The binder covers a patch of helix and loop near the N-terminal end of the target sequence, where hydrophobic side chains lie among polar and acidic ones. The target is a transglutaminase-like domain-containing protein from Scytonema, possibly just one domain of it, and the binder is a nanobody.

Target sequence: MKKKNLPANSPCEVLQTILAPYAAMKHLDCQDLARVIITVLAEIDIPYEVFVGRVSYQKWQSPKHIWIDIHGEMRIDFRLKHCTRLQADMISSKTMPYGVFNPYDFPEYVYRGDAIYMTVPPKPILEEILDPMRREPVDCSFY

Starting nanobody: EVQLVESGGGLVQAGGSLRLSCVASGITFYSDFTAWYRQPPGNERDWVATIFYRFQEFADSVKGRFTVSRDNAKNTLYLQMNSLEPEDTATYYCWDSKNQIWGQGTLVTVSS

Backbone model:
């Protein structure tokens, strides 16, 4: 006799399941996705830090990139592939970090950056961000 | 060492309520992914509820009847079971994902 499948077995798997529908929204750029993610984290009361910096893999270095850390044990980055303009020879033999993961599982990918303050958007602003009829990203100037 | 100890099980009539406790030592529940499971007689363990920070989720069979909470000062996870049915008869276990450990279990018997 089999019961309904269990939810994800780890914090990373649970959080990735919650966030994946937003990460699938093509109109959300890196900043808007980060704003949606921190709204979800605040709602479930998970402390986080938002970082801006660069990701290095061997000789390759990303352009300016944004990610979210939780206690240094979980990293949230759904957009590294989009920012890398991937080379087949750089990624074909190795799994690139994606989603919600433990940074220690990807030691070849070095994330370097600084924590930034990012405001959790008020609900009316969040609704505008999530509206698929918006074709251009929200202004990325929050330095 | 890390240890989980369940308590609060017993015999109860259908429609009754019980509150189970899971006391932890060597870990802190607040940030841990923790869960309640149950094992009916002669069956495999079934998931009941999960708590992780303020995130909570319940098996469909117990939604609306069971609630989960924790007391961080006592390092204790609770399962409040209301409107109990004979099908809720099982040994109830708490589980901690970080340390991959189970408690010893506490038996709940629901009579009709």
């Amino acid at each position: 006799m089999k019961k309904k499948n269990l939810p994800a077995n780890s914090p990373c798997e649970v959080l990735q399941t919650i966030l994946a529908p937003y990460a699938a929204m093509k109109h959300l750029d890196c900043q808007d996705l980060a704003r949606v993610i921190i709204t979800v984290l605040a709602e479930i009361d998970i402390p986080y830090e938002v970082f801006v910096g660069r990701v290095s893999y061997q000789k390759w270095q990303s352009p300016k990139h944004i990610w979210i850390d939780i206690h240094g044990e979980m990293r949230i980055d759904f957009r590294l592939k989009h920012c890398t303009r991937l080379q087949a020879d750089m990624i074909s033999s190795k799994t690139m970090p994606y989603g919600v993961f433990n940074p220690y599982d990807f030691p070849e990918y070095v994330y370097r950056g600084d924590a930034i303050y990012m405001t959790v958007p008020p609900k009316p602003i969040l609704e505008e961000i999530l509206d698929p009829m918006r074709r251009e990203p929200v202004d990325c100037s929050f330095y | 060492e890390v240890q989980l100890v369940e308590s609060g099980g017993g015999l109860v009539q259908a429609g009754g309520s019980l509150r189970l406790s899971c006391v932890a030592s060597g870990i802190t529940f607040y940030s841990d992914f923790t869960a309640w499971y149950r094992q009916p007689p002669g069956n495999e363990r079934d998931w009941v509820a999960t708590i992780f920070y303020r995130f909570q989720e319940f098996a469909d069979s117990v939604k609306g009847r069971f609630t989960v909470s924790r007391d961080n000062a006592k390092n204790t996870l609770y399962l409040q079971m209301n409107s109990l049915e004979p099908e809720d008869t099982a040994t109830y276990y708490c589980w901690d994902s970080k340390n991959q450990i189970w408690g010893q279990g506490t038996l709940v018997t629901v009579s009709s």

Every structure here is a prediction, and every change in binding is computed from those structures rather than measured. Residues are numbered sequentially along each chain, not by an antibody scheme.

At the start, the binder's CDR2 supplies a run of contacts: F52 lies against the target's P11 and I46, Y53 against I46 and P47, and F55 against V14 and I18. Binder R54 forms a backbone-to-backbone hydrogen bond with target I44 and a salt bridge with D45. In CDR1, F33 covers target residues A8 through P11 and V14, while framework W47 meets the target's L6 and P7.

The first round, F55A, is predicted to weaken binding. Alanine removes the ring resting on the target's V14 and I18, and the variant cannot be placed on the target with confidence. Lost hydrophobic contact is the likely cause.

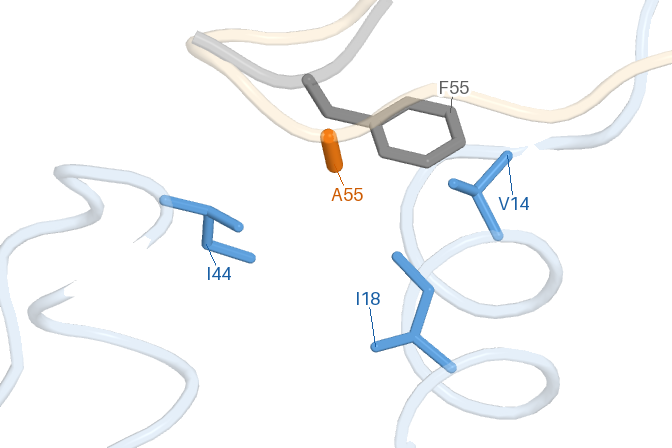
F55A beside target V14, I18 and I44, with the old side chain gray, the new one orange and target residues blue. These views use one predicted model apiece and draw its polar contacts as dashes; the text follows the consensus of the predictions, so the two can differ.

With Y53R, again made in the starting design, predicted affinity falls. Tyrosine offers the target's I46 and P47 a flat ring, which a flexible, charged arginine probably replaces poorly. The variant's own contacts are uncertain.

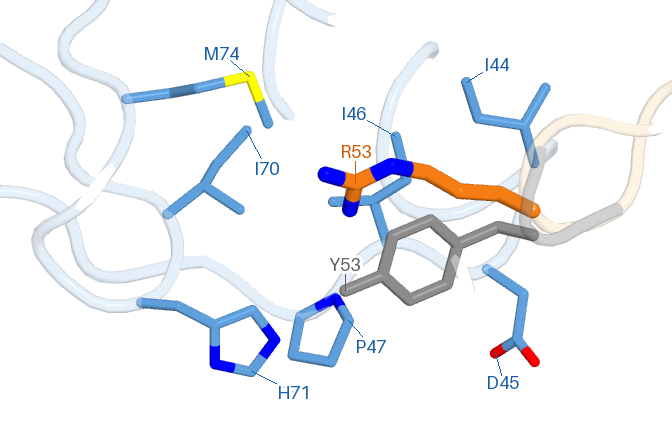
Y53R laid onto the earlier design's pose, near target I44 through P47, I70, H71 and M74.

Y53W is also expected to hurt. No reliable binding arrangement emerges for the larger ring, which suggests that being aromatic is not enough to fit beside target I46 and P47.

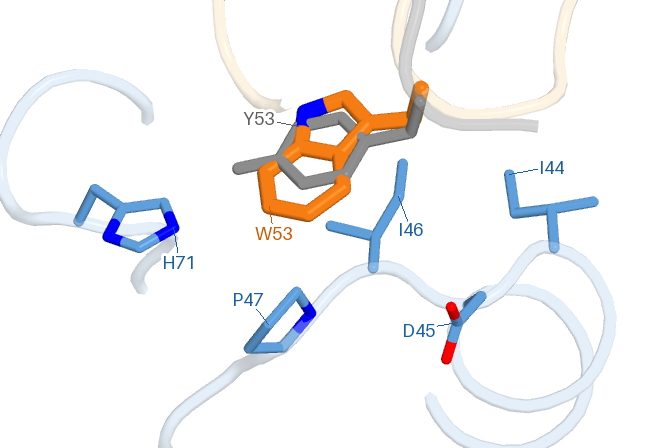
Y53W with target I44 through P47 and H71.

In CDR3, S97T is predicted to destabilize the complex. Serine only grazes the target's N9, S10 and P11. Threonine adds a methyl group close to the backbone, but the variant's placement is too uncertain to show why that matters.

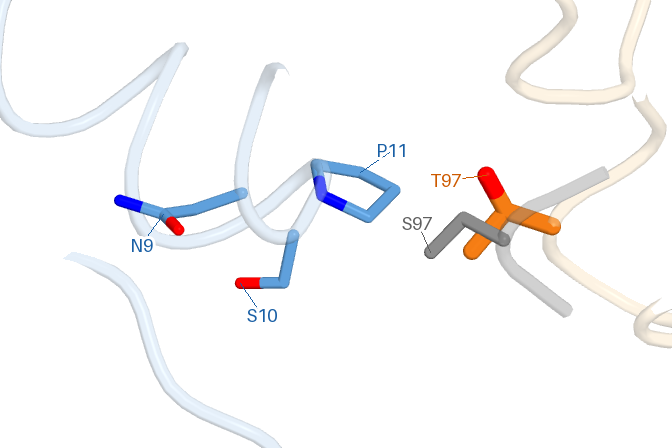
S97T next to target N9, S10 and P11.

The CDR2 swap T50I leaves computed binding about the same. Threonine has no consistent target contact, whereas isoleucine reaches the target's L6. That hydrophobic touch brings no clear benefit, so the starting nanobody remains the best design so far.

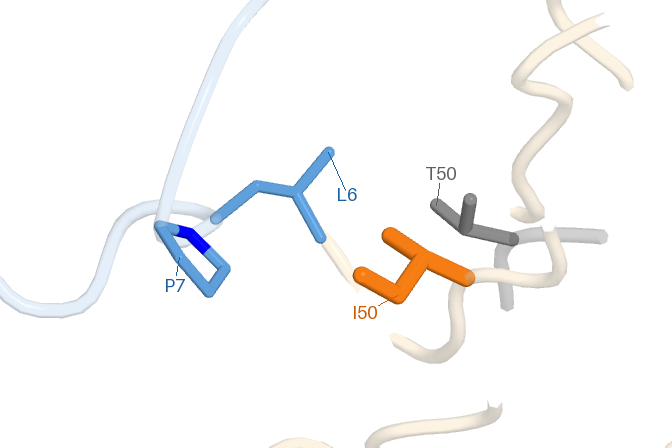
T50I near target L6 and P7.

With S97Y, predicted affinity rises sharply. Where serine skims the surface, tyrosine settles against the target's S10 and P11, although binder F33 loses its contact with target N9. Aromatic rings often pack well against proline, and tyrosine plausibly spans a gap that serine and threonine are too short to fill. S97Y is carried forward.

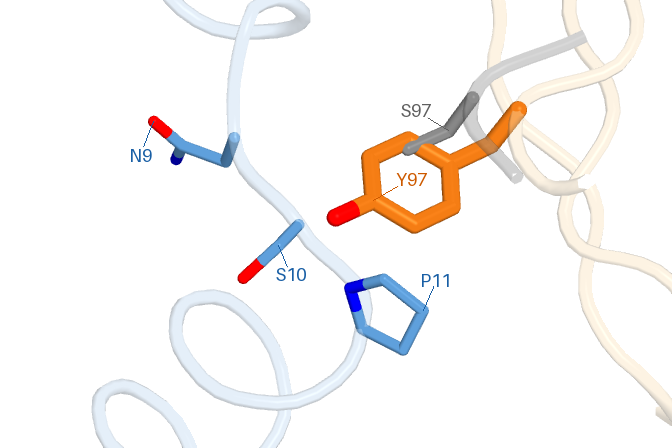
S97Y alongside target N9, S10 and P11.

Repeated on this new background, F55A is again predicted to weaken binding. Here phenylalanine contacts the target's V14, I18 and I44, while alanine loses V14 and only brushes the other two. This supports the idea that these helical residues need a sizeable hydrophobic partner.

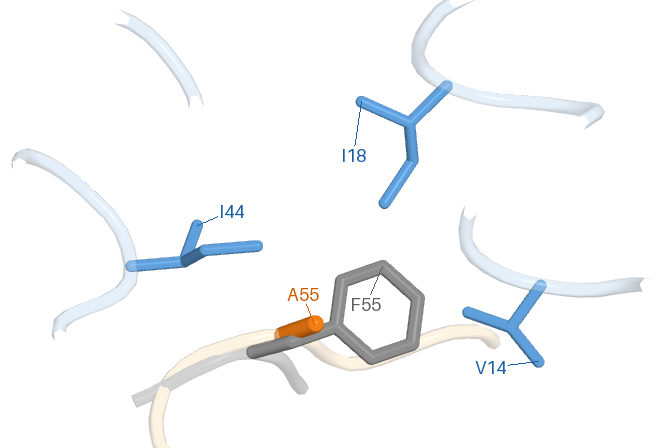
F55A in the S97Y background, with target V14, I18 and I44.

Computed binding goes down with Y53F. Both rings lie against the target's D45, I46 and P47, so the contacts do not explain the drop. Since only the hydroxyl is removed, a polar role for that group is a reasonable inference.

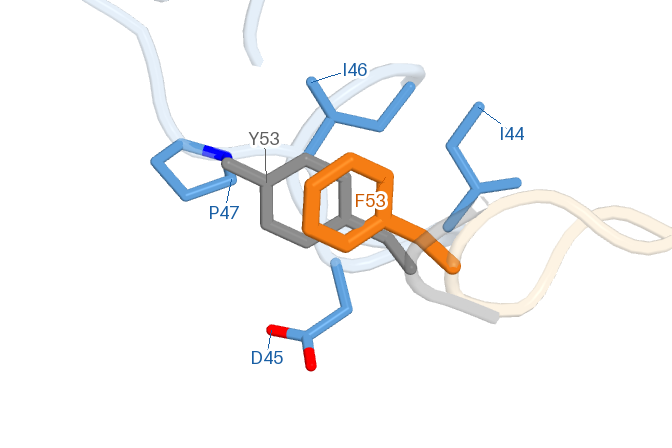
Y53F beside target I44, D45, I46 and P47.

R54H is expected to hurt as well. Histidine keeps the backbone hydrogen bond to target I44 and the packing against I44 and D45. Arginine's positive charge may suit this acidic stretch better, though the starting salt bridge is not evident in the best design so far, and the contacts leave the cause open.

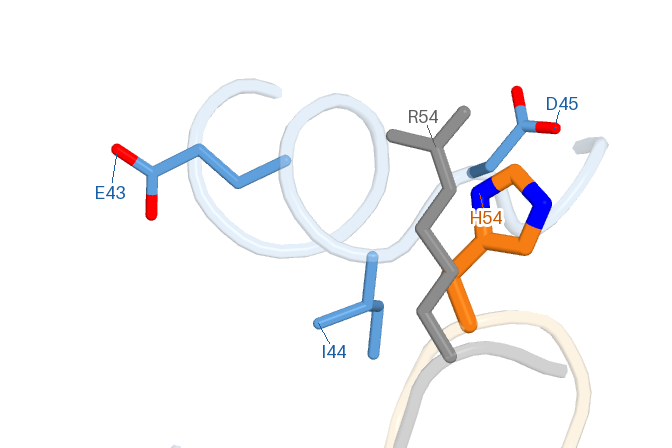
R54H with target E43, I44 and D45.

The CDR3 swap W95F is predicted to destabilize the complex severely. The tryptophan has no persistent contact with the target, yet the phenylalanine variant has no dependable docked position. Direct contacts cannot account for this; W95 may instead support the binder's own structure.

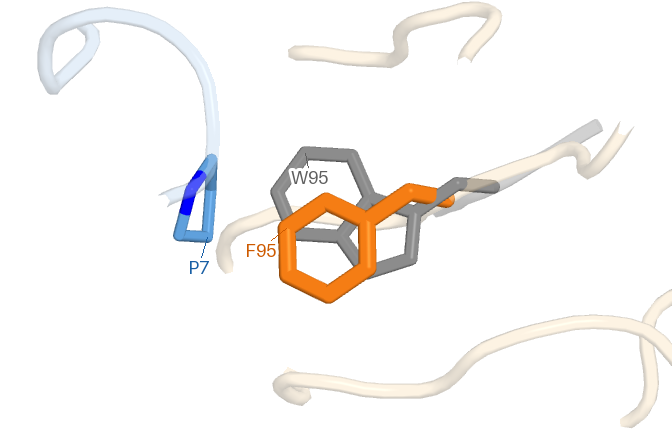
W95F with target P7.

Predicted affinity falls in the next round, F55V. Valine still meets the target's I18 and I44 but no longer reaches V14. Elsewhere, binder F33 regains target N9, and binder Y53 loses target D45. Taken with the alanine results, this suggests that position 55 needs reach as well as hydrophobicity.

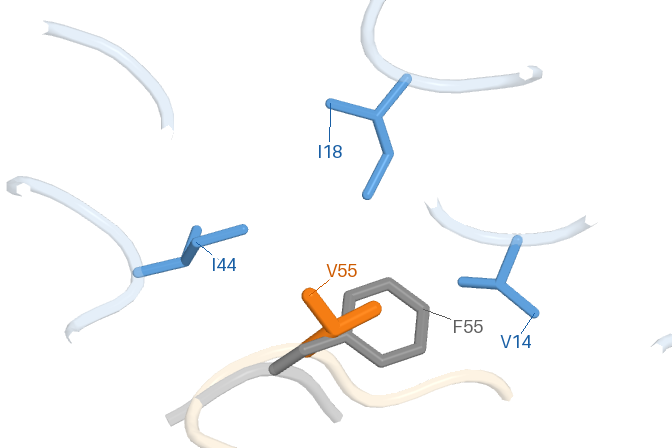
F55V near target V14, I18 and I44.

When Y53R is tried with S97Y in place, computed binding goes down steeply. The ring lying against target D45, I46 and P47 is removed, and once more the variant's position is uncertain. Even with an aspartate nearby, a positive charge appears to be no substitute for tyrosine.

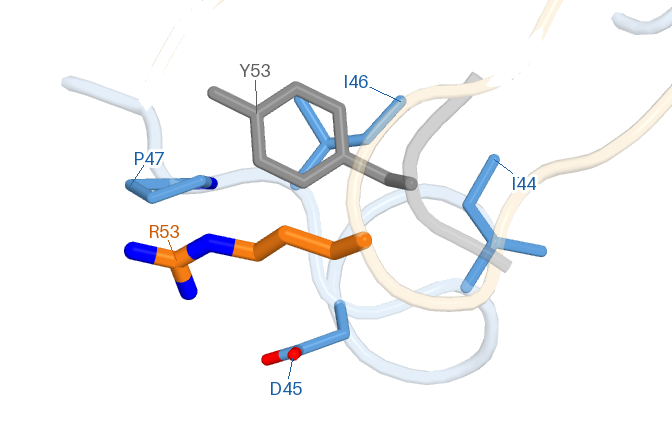
Y53R in the S97Y background, with target I44 through P47.

R54W is predicted to weaken binding greatly. Arginine sits against target I44 and D45, its backbone bonded to I44, whereas tryptophan yields no trustworthy arrangement. Like histidine, it gives up a reliable positive charge, and its bulk may also disturb the backbone pairing.

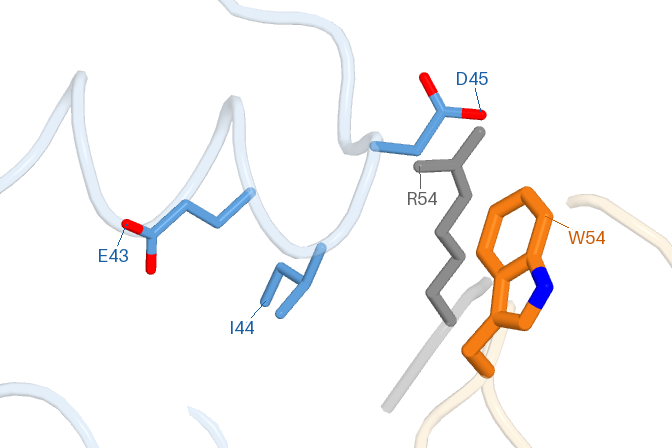
R54W beside target E43, I44 and D45.

F52W is predicted to strengthen binding. Tryptophan retains phenylalanine's contacts with the target's P11, I46 and M74 and adds L15. Binder W47 also picks up target A8, and binder Y53 picks up target I44. The larger ring seems to fill this hydrophobic site more completely, and S97Y+F52W becomes the best design so far.

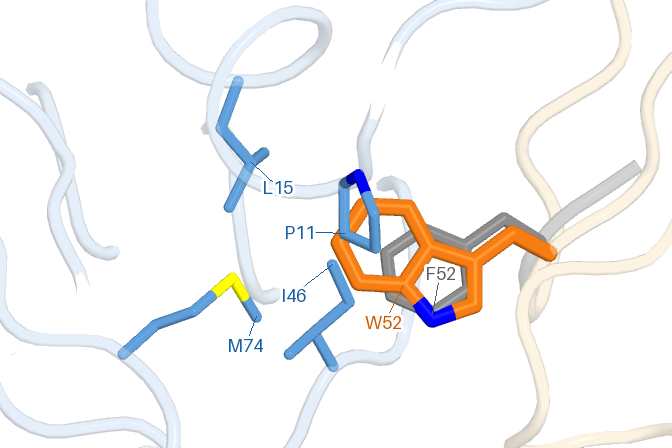
F52W among target P11, L15, I46 and M74.

Computed binding goes up with F29V, in CDR1, and the swap is kept. Neither side chain makes a lasting contact with the target, so the interface offers no explanation. An indirect effect on the loop's shape is one possibility.

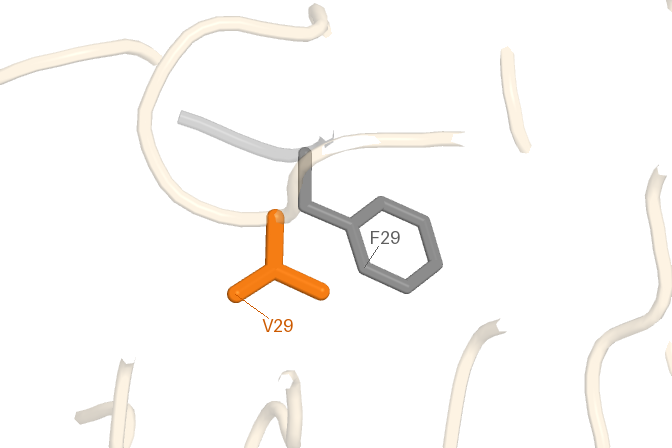
F29V, with no target residue close enough to be drawn.

The best design overall is F29V+F52W+S97Y, with predicted binding far stronger than at the start.

Final nanobody: EVQLVESGGGLVQAGGSLRLSCVASGITVYSDFTAWYRQPPGNERDWVATIWYRFQEFADSVKGRFTVSRDNAKNTLYLQMNSLEPEDTATYYCWDYKNQIWGQGTLVTVSS

Its interface is modelled with confidence. Binder W52 contacts target P11, V14, L15, I46 and M74, while binder F33 and Y97 both lie against target S10 and P11. Besides the backbone bond at R54, hydrogen bonds join binder Y30 to target D45 and binder Y53 to target H71; neither can be assigned to a particular swap.

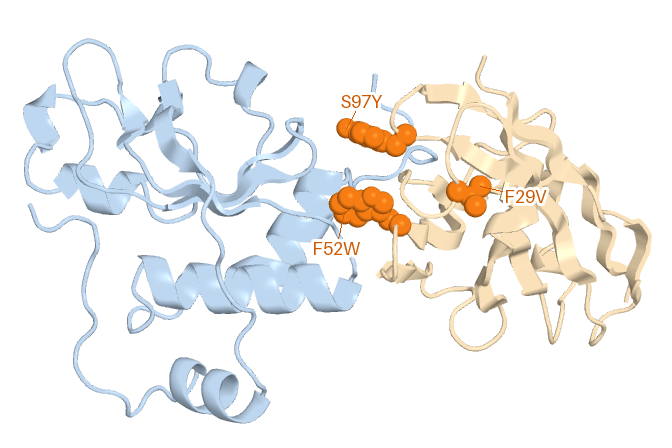
The whole final complex, with the target pale blue, the binder pale orange and side chains that differ from the start as orange spheres.

Against this target, the predictions favor aromatic side chains matched in size to each site: tyrosine at binder position 97 against the target's S10 and P11, tryptophan at 52 in the hydrophobic site around L15, I46 and M74, and phenylalanine at 55 across V14 and I18. Along target I44 through P47, they favor tyrosine at binder position 53 and arginine at 54, with its backbone paired to I44. Binder Y30, F33 and W47 also make contacts, but no alternatives are tested there.

The predictions argue against shrinking binder F55 to alanine or valine, replacing Y53 with another ring or with arginine, putting histidine or tryptophan at 54, and using threonine at 97. They also favor keeping W95 and placing valine at 29, although neither steadily touches the target, so a position without contacts should not be assumed free to change.